# Side-chain swaps in a nanobody against protein N-terminal glutamine amidohydrolase

The target is protein N-terminal glutamine amidohydrolase from a Planctomycetota bacterium.

Target sequence: MTARHGFDYQPFYCEENVWRWCQHPRVRGEEILVAVIANALGMVRCRQQRASGAQPFVDWDYHVVGFARWAGGWSAWDFDSAFGLPASALEYLSGTFSADDAPELRPTFRVMSGALYVRALKSDRSHMRHRDGRWLQEPPEWAAPDAGSHTLEDLIDMERSDPGEVVDLRRLRERLADPPA

Starting nanobody, numbered sequentially: QVQLVESGGGSVQAGGSLRLSCAASGSTYSIYTMAWFRQAPGKGREGVAVIGFRTAYVDAVKGRFTISQDNAKNTLYLQMNSLKPEDTAMYYCAARVEYSGGLSGMRPSNYQYWGQGTQVTVSS

The two are predicted to dock like this:
């Protein structure tokens, strides 16, 4: 069991880290959004990622990030980001993604409320097993989110119209721009 | 300890079809994901199709190529239909036994085992 800033954390289980984050007592009462991040090739280029090692980026097959609205604006909760936890949402997006990346490396986002994400994520963790049943990465100590079904691939498939809304970076930035000034 | 051997490459005219095969041997139960990559002259090696947690294709081949596998025979296939001259490349089979929490299945550096390649040439 590991924790980051008082939140449960398991390396390489981003969808579950955010699933736990949505339900944390300090978060569940707030206005929050969850973004599942993917693209057609499973090659989303993300900068400022702790997993990059010596490289300036990581190419993720998929990633999951929370956003919470505080007084004065949106914050980003990327448990694998080098920006800090949380970061300003717009600074996070500008530092993580680039419009100058080749089209096949650019993100698409499935955006939904925290409540919808908690209901929609089903994972029996089968995607984290070798063919012989050994774990690819140590699973979280907490119970799998509804081990009776597995919907993670559906959330990642940006050609599906539900749940939530599928948007590009520009539209997400618009959604998260704080109107107060 | 995985060995991969491709076959099925060759020359065809545009509009034709080929079926590539990749025979896997050794510790095949440890394979998590398999993929086809290709490399055209003067270009980098690029992903074509991946099969594992999810099946995905580059846009250039979507609807024309189909990746599949037969686990009983430890064989990966790439059915290539409606071939175009731009599909001309050396095609490589690759196997991934390490998975780092969502790291891309289309980056060559995430694959530990590779075949020698099979040439596909598509003429006008």
């Amino acid at each position: 069991m590991t924790a980051r800033h008082g939140f449960d954390y398991q390396p390489f289980y981003c969808e579950e880290n955010v699933w736990r984050w949505c339900q944390h007592p300090r978060v569940r009462g707030e206005e929050i959004l969850v973004a599942v991040i993917a693209n057609a090739l499973g090659m989303v280029r993300c900068r400022q990622q702790r997993a990059s090692g010596a490289q300036p980026f990581v190419d993720w097959d998929y990633h999951v990030v929370g956003f919470a609205r505080w007084a004065g604006g949106w914050s980003a909760w990327d448990f694998d980001s080098a920006f800090g936890l949380p970061a300003s949402a717009l600074e996070y997006l500008s530092g993580t993604f680039s419009a100058d990346d080749a089209p096949e490396l650019r993100p698409t986002f499935r955006v939904m409320s925290g409540a919808l994400y908690v209901r929609a994520l089903k994972s029996d963790r089968s995607h984290m097993r070798h063919r012989d049943g050994r774990w690819l990465q140590e699973p979280p100590e907490w119970a799998a989110p509804d081990a009776g079904s597995h919907t993670l691939e559906d959330l990642i498939d940006m050609e599906r119209s539900d749940p939530g809304e599928v948007v590009d970076l520009r539209r997400l930035r618009e959604r998260l721009a704080d109107p107060p000034a | 300890q995985v060995q991969l051997v491709e076959s099925g490459g060759g020359s065809v005219q545009a509009g034709g079809s080929l079926r590539l095969s990749c025979a896997a041997s050794g510790s095949t139960y440890s394979i998590y994901t398999m993929a086809w990559f290709r490399q055209a002259p003067g270009k980098g090696r690029e992903g074509v199709a991946v099969i594992g947690f999810r099946t995905a294709y580059v846009d250039a081949v979507k609807g024309r190529f189909t990746i599949s596998q037969d686990n009983a025979k430890n064989t990966l296939y790439l059915q290539m239909n409606s071939l175009k001259p731009e599909d001309t490349a050396m095609y490589y089979c690759a196997a991934r036994v390490e998975y780092s929490g969502g790291l891309s299945g289309m980056r060559p550096s995430n694959y530990q085992y590779w075949g020698q390649g099979t040439q596909v040439t598509v003429s006008s």

All structures and outcomes here are computed predictions, and none has been tested experimentally.

## Round 1: Y29F, A56G, L103I

Together these swaps are predicted to be severely damaging. Originally, binder Y29 forms backbone hydrogen bonds with target R131 and D132, binder A56 grazes target A40, and binder L103 rests on target W60. The variant has no reliable pose to show which change matters, so the starting design stays.

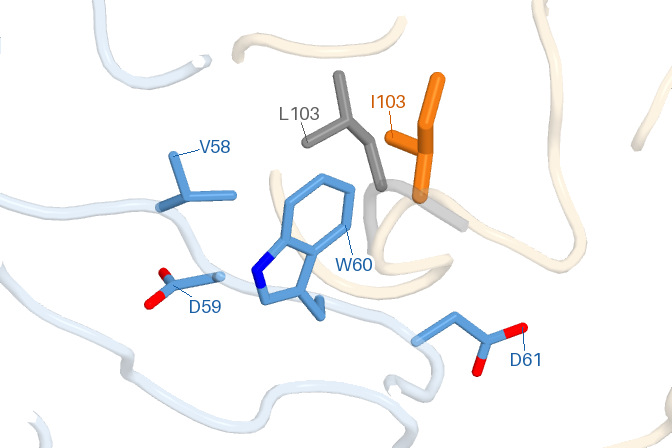
L103I overlaid on the earlier pose near target W60, with the old side chain gray, the new one orange and target residues blue. Each close-up shows one of several predicted models, with close polar atoms joined by dashes; the description keeps to bonds found in a majority of the models.

## Round 2: D59S

Predicted binding is stronger with binder D59S, which is carried forward. The CDR2 aspartate only brushes target L41, and the serine only brushes target E104. Removing a negative charge near that glutamate may help, but such faint contacts do not explain the gain.

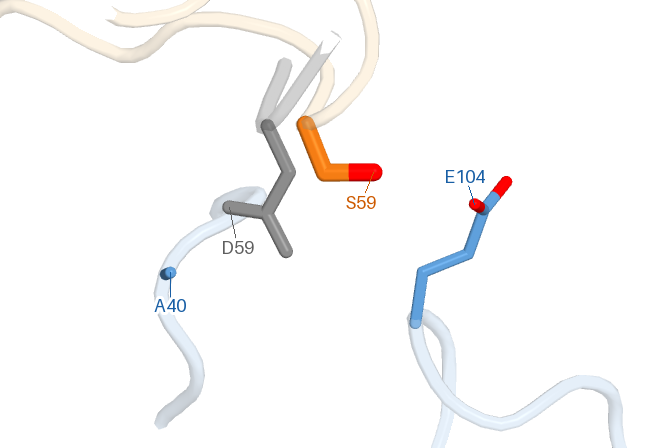
Binder D59S with target A40 and E104.

## Round 3: Y29S, T33Q, F53I

This combination is predicted to be tolerated, without improving on the best design so far, and is set aside. Binder S29 packs against target D132, which the tyrosine now only grazed, while position 33 stays clear of the target. Binder I53 keeps the phenylalanine's contacts with target H127, L152, E153 and I156 but loses Y62. Binder M106 also leaves target M43, so gains and losses may cancel.

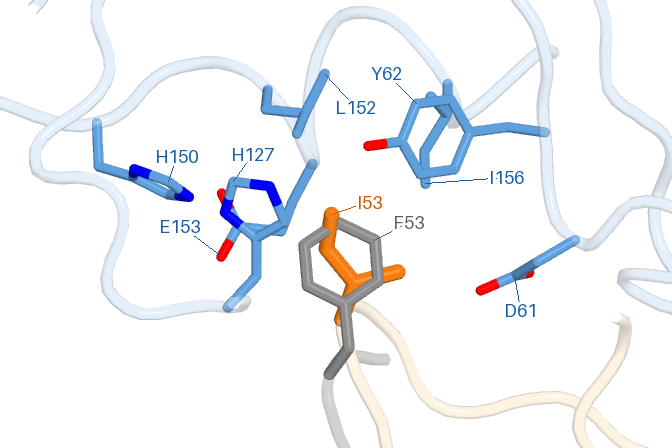
F53I with target Y62, H127, L152, E153 and I156.

## Round 4: R54Y, V58F, G102I

Predicted affinity falls sharply, and the swaps are dropped. Binder R54 had a salt bridge to target D61, binder V58 lay against target L41, and binder G102 paired backbones with target D61. Lost charge or added bulk could be responsible, but no dependable pose emerges to separate them.

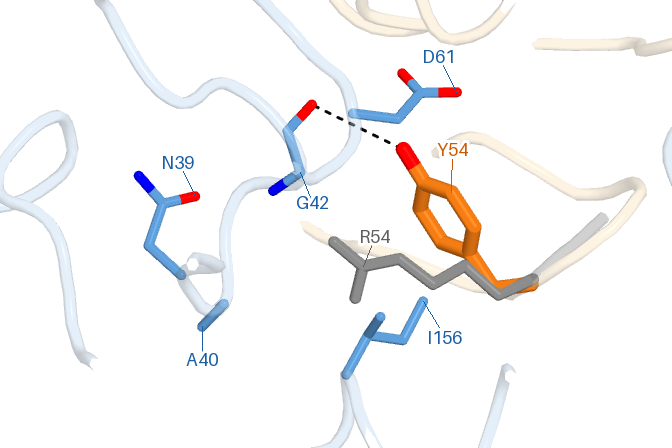
R54Y with target N39, D61 and I156.

## Round 5: Y29S, G52R, L103R

The variant ranks far higher and becomes the best design so far. Binder S29 packs on target D132 and restores backbone hydrogen bonds to R131 and D132. Binder R52 reaches the backbone of target H127, where glycine had no lasting contact. Binder R103 keeps the leucine's packing on target W60 and adds a hydrogen bond to the A51 backbone, while framework Q69 gains one to target R131.

Arginine suits such sites because its long stem can pack while its tip donates hydrogen bonds to exposed carbonyls. No single swap can be credited, however.

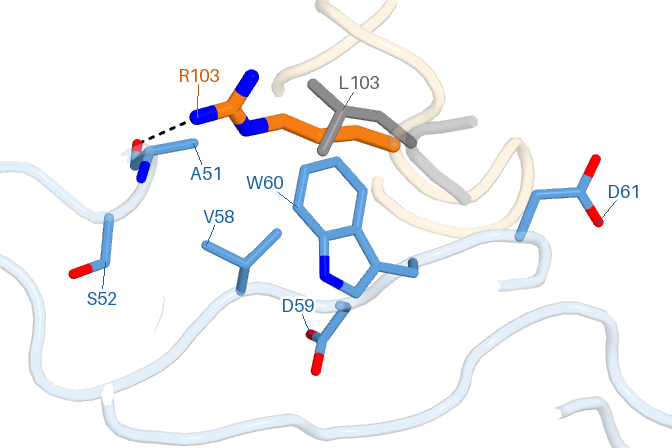
L103R with target A51 and W60.

## Round 6: T28E, R54Q, S104H

These swaps rank far lower and are discarded, with no trustworthy pose. Binder T28 only skimmed target R131, but binder R54 paired with target D61, and binder S104 fitted against target M43 and D59 while hydrogen bonding to the G42 backbone. Glutamine cannot keep the salt bridge, and histidine may crowd the serine's site.

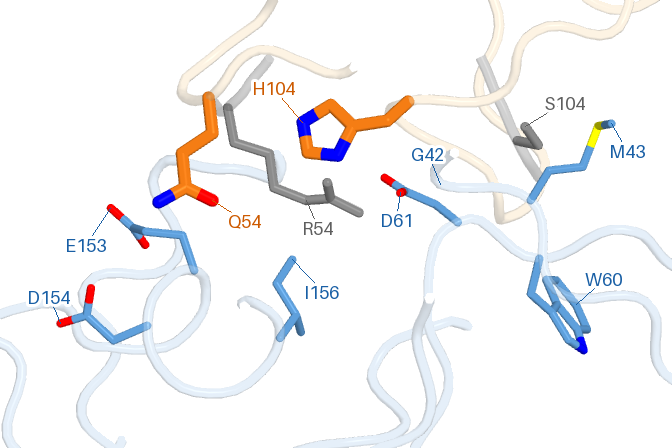
S104H and R54Q overlaid on the earlier pose near target G42, M43, D61 and I156.

## Round 7: T28I, S29Y, R103L

Predicted binding is much weaker, so the best design so far stands. The swaps alter binder T28 beside target R131 and undo binder S29 and R103, which bonded to the backbone at target R131, D132 and A51. No convincing pose results. Since tyrosine and leucine are compatible with the starting pose, I28 or the combination with binder R52 may be at fault.

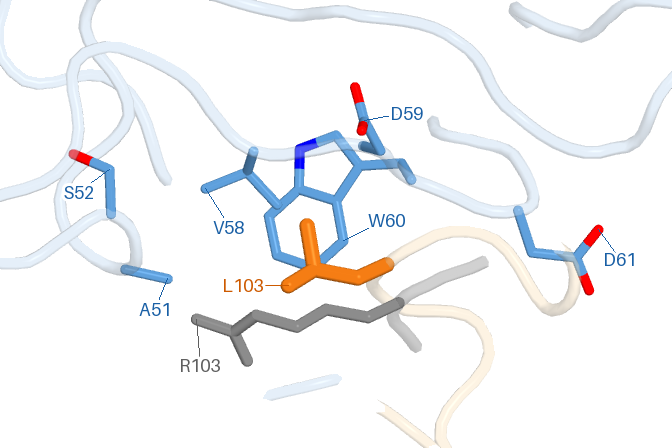
R103L overlaid on the earlier pose near target A51 and W60.

## Round 8: S29L, T33Q, R107N

This set is predicted to be heavily damaging and is not kept. Binder L29 loses the serine's hold on target R131 and D132, and neighboring I31 and Y32 lose their packing on target R131 and L136. Binder Q33 again makes no stable contact, while N107 trades a salt bridge to target D59 for a hydrogen bond. The cluster of losses suggests that CDR1 is unsettled.

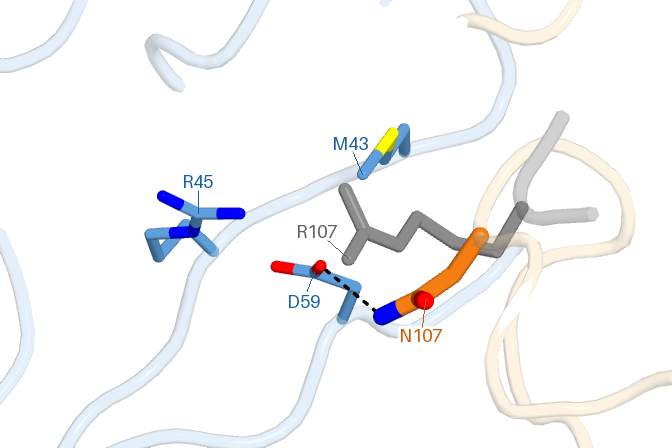
R107N with target M43, R45 and D59.

## Round 9: S30D, G101S, S104A

Predicted affinity drops steeply, and these swaps are abandoned. Binder D30 gains a salt bridge to target R134 but sits near the like charge of D132. Binder S101 presses on target F12 and W60, which glycine hardly touched, and binder A104 lacks the hydroxyl that bonded to target G42. The salt bridge from target D61 also shifts from binder R54 to R52. Any of these could contribute.

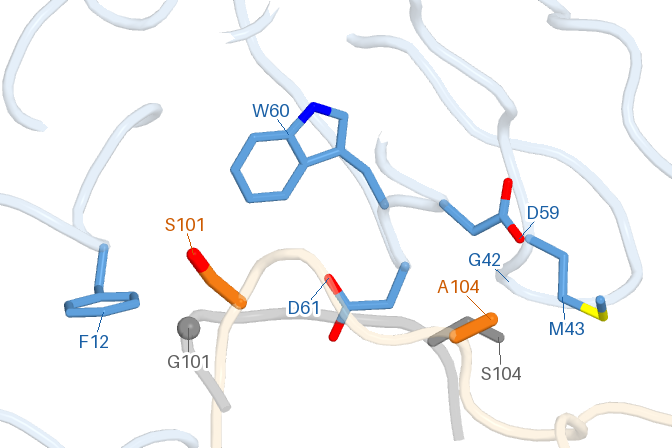
S104A and G101S with target F12, G42, M43 and W60.

## Round 10: R54L

Binder R54L ranks lower and is rejected. Leucine preserves packing on target I156 but cannot pair with D61, and binder R52 loses its bond to target H127. This lone swap suggests that the positive charge matters, consistent with the poor results of the sets containing R54Y and R54Q.

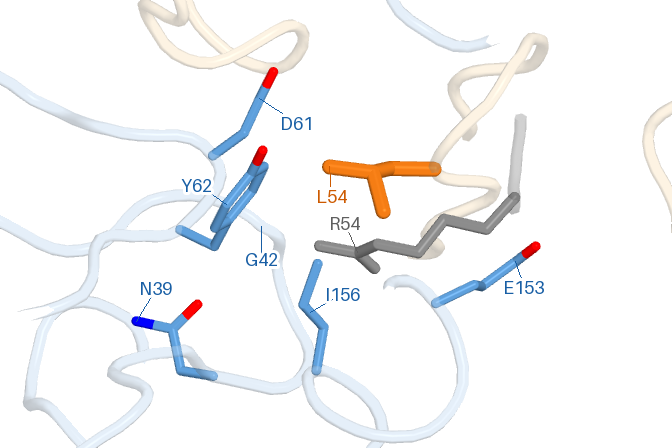
R54L with target D61 and I156.

## Round 11: G102Q

Predicted binding is essentially unchanged, and the glycine stays. Binder Q102 retains the backbone pairing with target D61 and adds packing on Y62, while binder R52 exchanges its bond to target H127 for a salt bridge to D61. There appears to be room for a flexible side chain, without a net benefit.

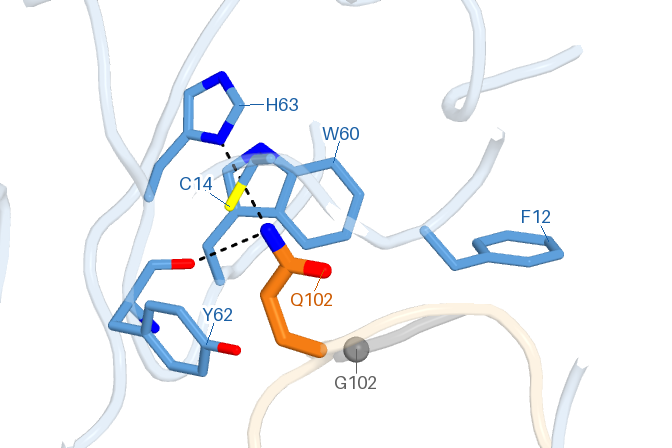
G102Q with target W60 and Y62.

## Round 12: F53G, Y99W, R107G

The variant ranks far below the best design so far and is dropped. Glycines remove binder F53's packing on target Y62, H127, E153 and I156, and binder R107's salt bridge to target D59. Tryptophan enlarges binder Y99, which nestled among target F12, M128, L136 and Q137. Without a credible pose, the blame cannot be divided.

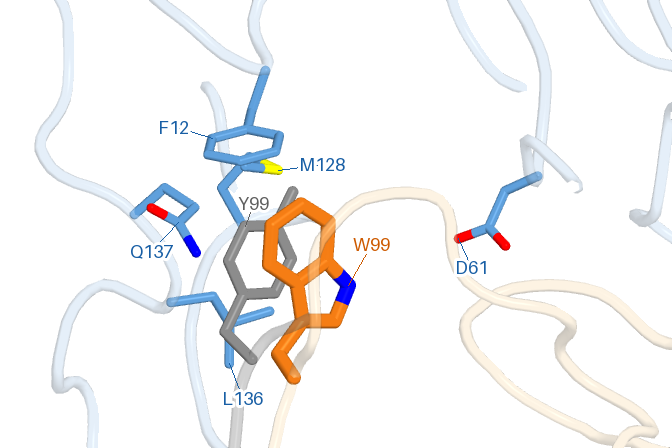
Y99W with target F12, M128, L136 and Q137.

## Round 13: F53L

The swap is predicted to be tolerated but brings no gain, so phenylalanine remains. Binder L53 still packs on target Y62, H127 and E153, and reaches L152 in place of I156. As the set containing isoleucine also suggests, this site seems to need hydrophobic bulk more than an aromatic ring.

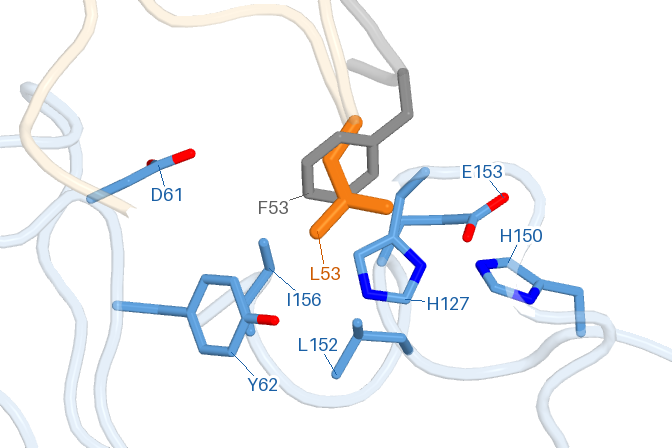
F53L with target Y62, H127, L152, E153 and I156.

## Round 14: A56I, R107I, Q112D

These swaps are predicted to be advantageous and are carried forward together. Binder I56 packs on target L41, which alanine scarcely reached, although binder V58 loses that contact and binder R103 leaves target W60. Binder I107 gives up the salt bridge to target D59 but also removes a positive charge near R45. Position 112 stays off the interface, and binder S30 gains a hydrogen bond to target R134. Better hydrophobic packing and less repulsion are both plausible causes.

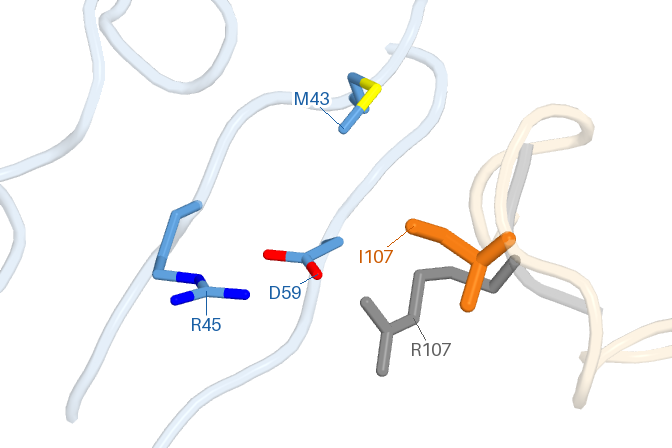
R107I with target M43, R45 and D59.

## Round 15: F53R

Predicted affinity plunges with this single swap, which is not kept. Binder F53 packed among target Y62, H127, E153 and I156, whereas the arginine variant yields no reliable pose. Despite the nearby glutamate, burying a charge in this site is probably costly.

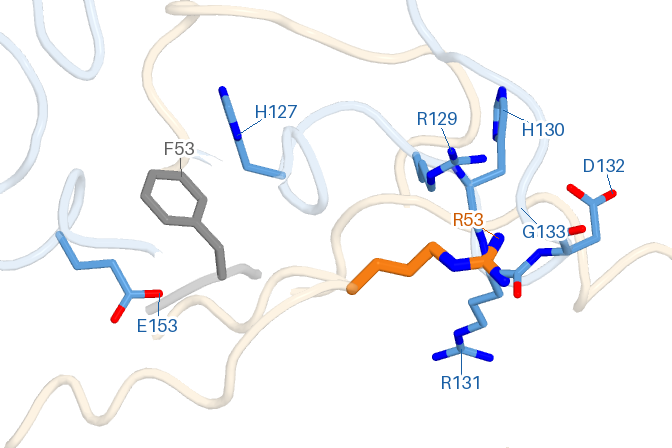
F53R overlaid on the earlier pose near target H127, R129, R131 and E153.

## Round 16: R52W

Binder R52W ranks about level with the best design so far and is not adopted. Tryptophan replaces the hydrogen bond to target H127 with packing on D61, and binder R103 regains target W60. The arginine's bond therefore appears replaceable.

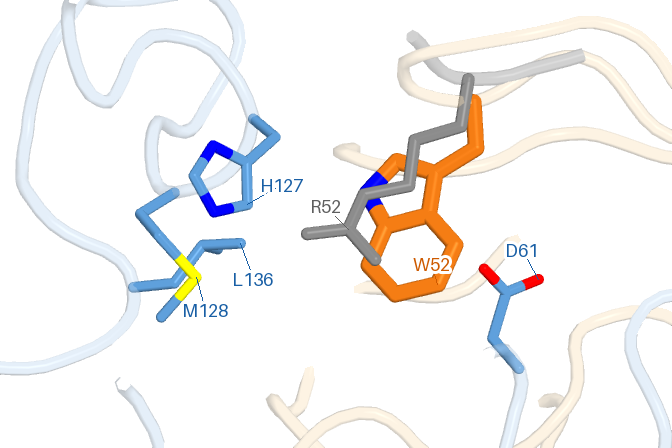
R52W with target D61 and H127.

## Round 17: G101Y

Predicted binding weakens greatly, and glycine is retained. Binder Y101 packs on target F12, previously only a glancing contact, but binder S29 and S30 lose hydrogen bonds to target R131 and R134. The ring may push the nanobody out of register, a reading compatible with the poor result of the set containing G101S.

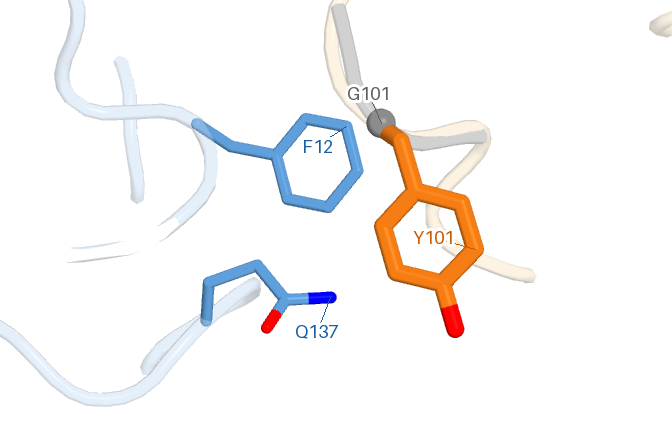
G101Y with target F12 and Q137.

## The final design

The best design overall comes from round 14. It carries Y29S, G52R, A56I, D59S, L103R, R107I and Q112D, has a confidently predicted interface, and ranks far above the start.

Final sequence: QVQLVESGGGSVQAGGSLRLSCAASGSTSSIYTMAWFRQAPGKGREGVAVIRFRTIYVSAVKGRFTISQDNAKNTLYLQMNSLKPEDTAMYYCAARVEYSGGRSGMIPSNYDYWGQGTQVTVSS

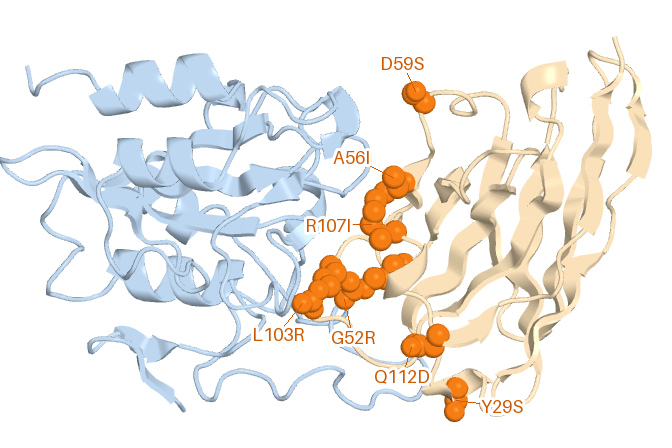
The final complex, with the target pale blue, the binder pale orange and side chains that differ from the start as orange spheres.

## What the target wants from a binder

In CDR2, the predictions favor a hydrophobic residue at binder position 53, against target Y62, H127 and E153, and arginine at 54 to pair with target D61. Position 52 accepts arginine or tryptophan, and isoleucine at 56 covers target L41.

In CDR1, the favored design has serines at 29 and 30, with backbone hydrogen bonds along target H130 to D132. Framework Q69 and N71 also hold target R131.

In CDR3, it keeps Y99 against target F12, M128 and L136, glycine at 101, and the backbones of 102 and 104 paired with target D61 and D59. Binder S104 and R103 bond to the backbone at target G42 and A51, while 107 needs no salt bridge. Support for most of these choices comes from modelled contacts and combined swaps.

The clearest things to avoid, each predicted from a single swap, are arginine at binder position 53, an uncharged leucine at 54 and a bulky tyrosine at 101.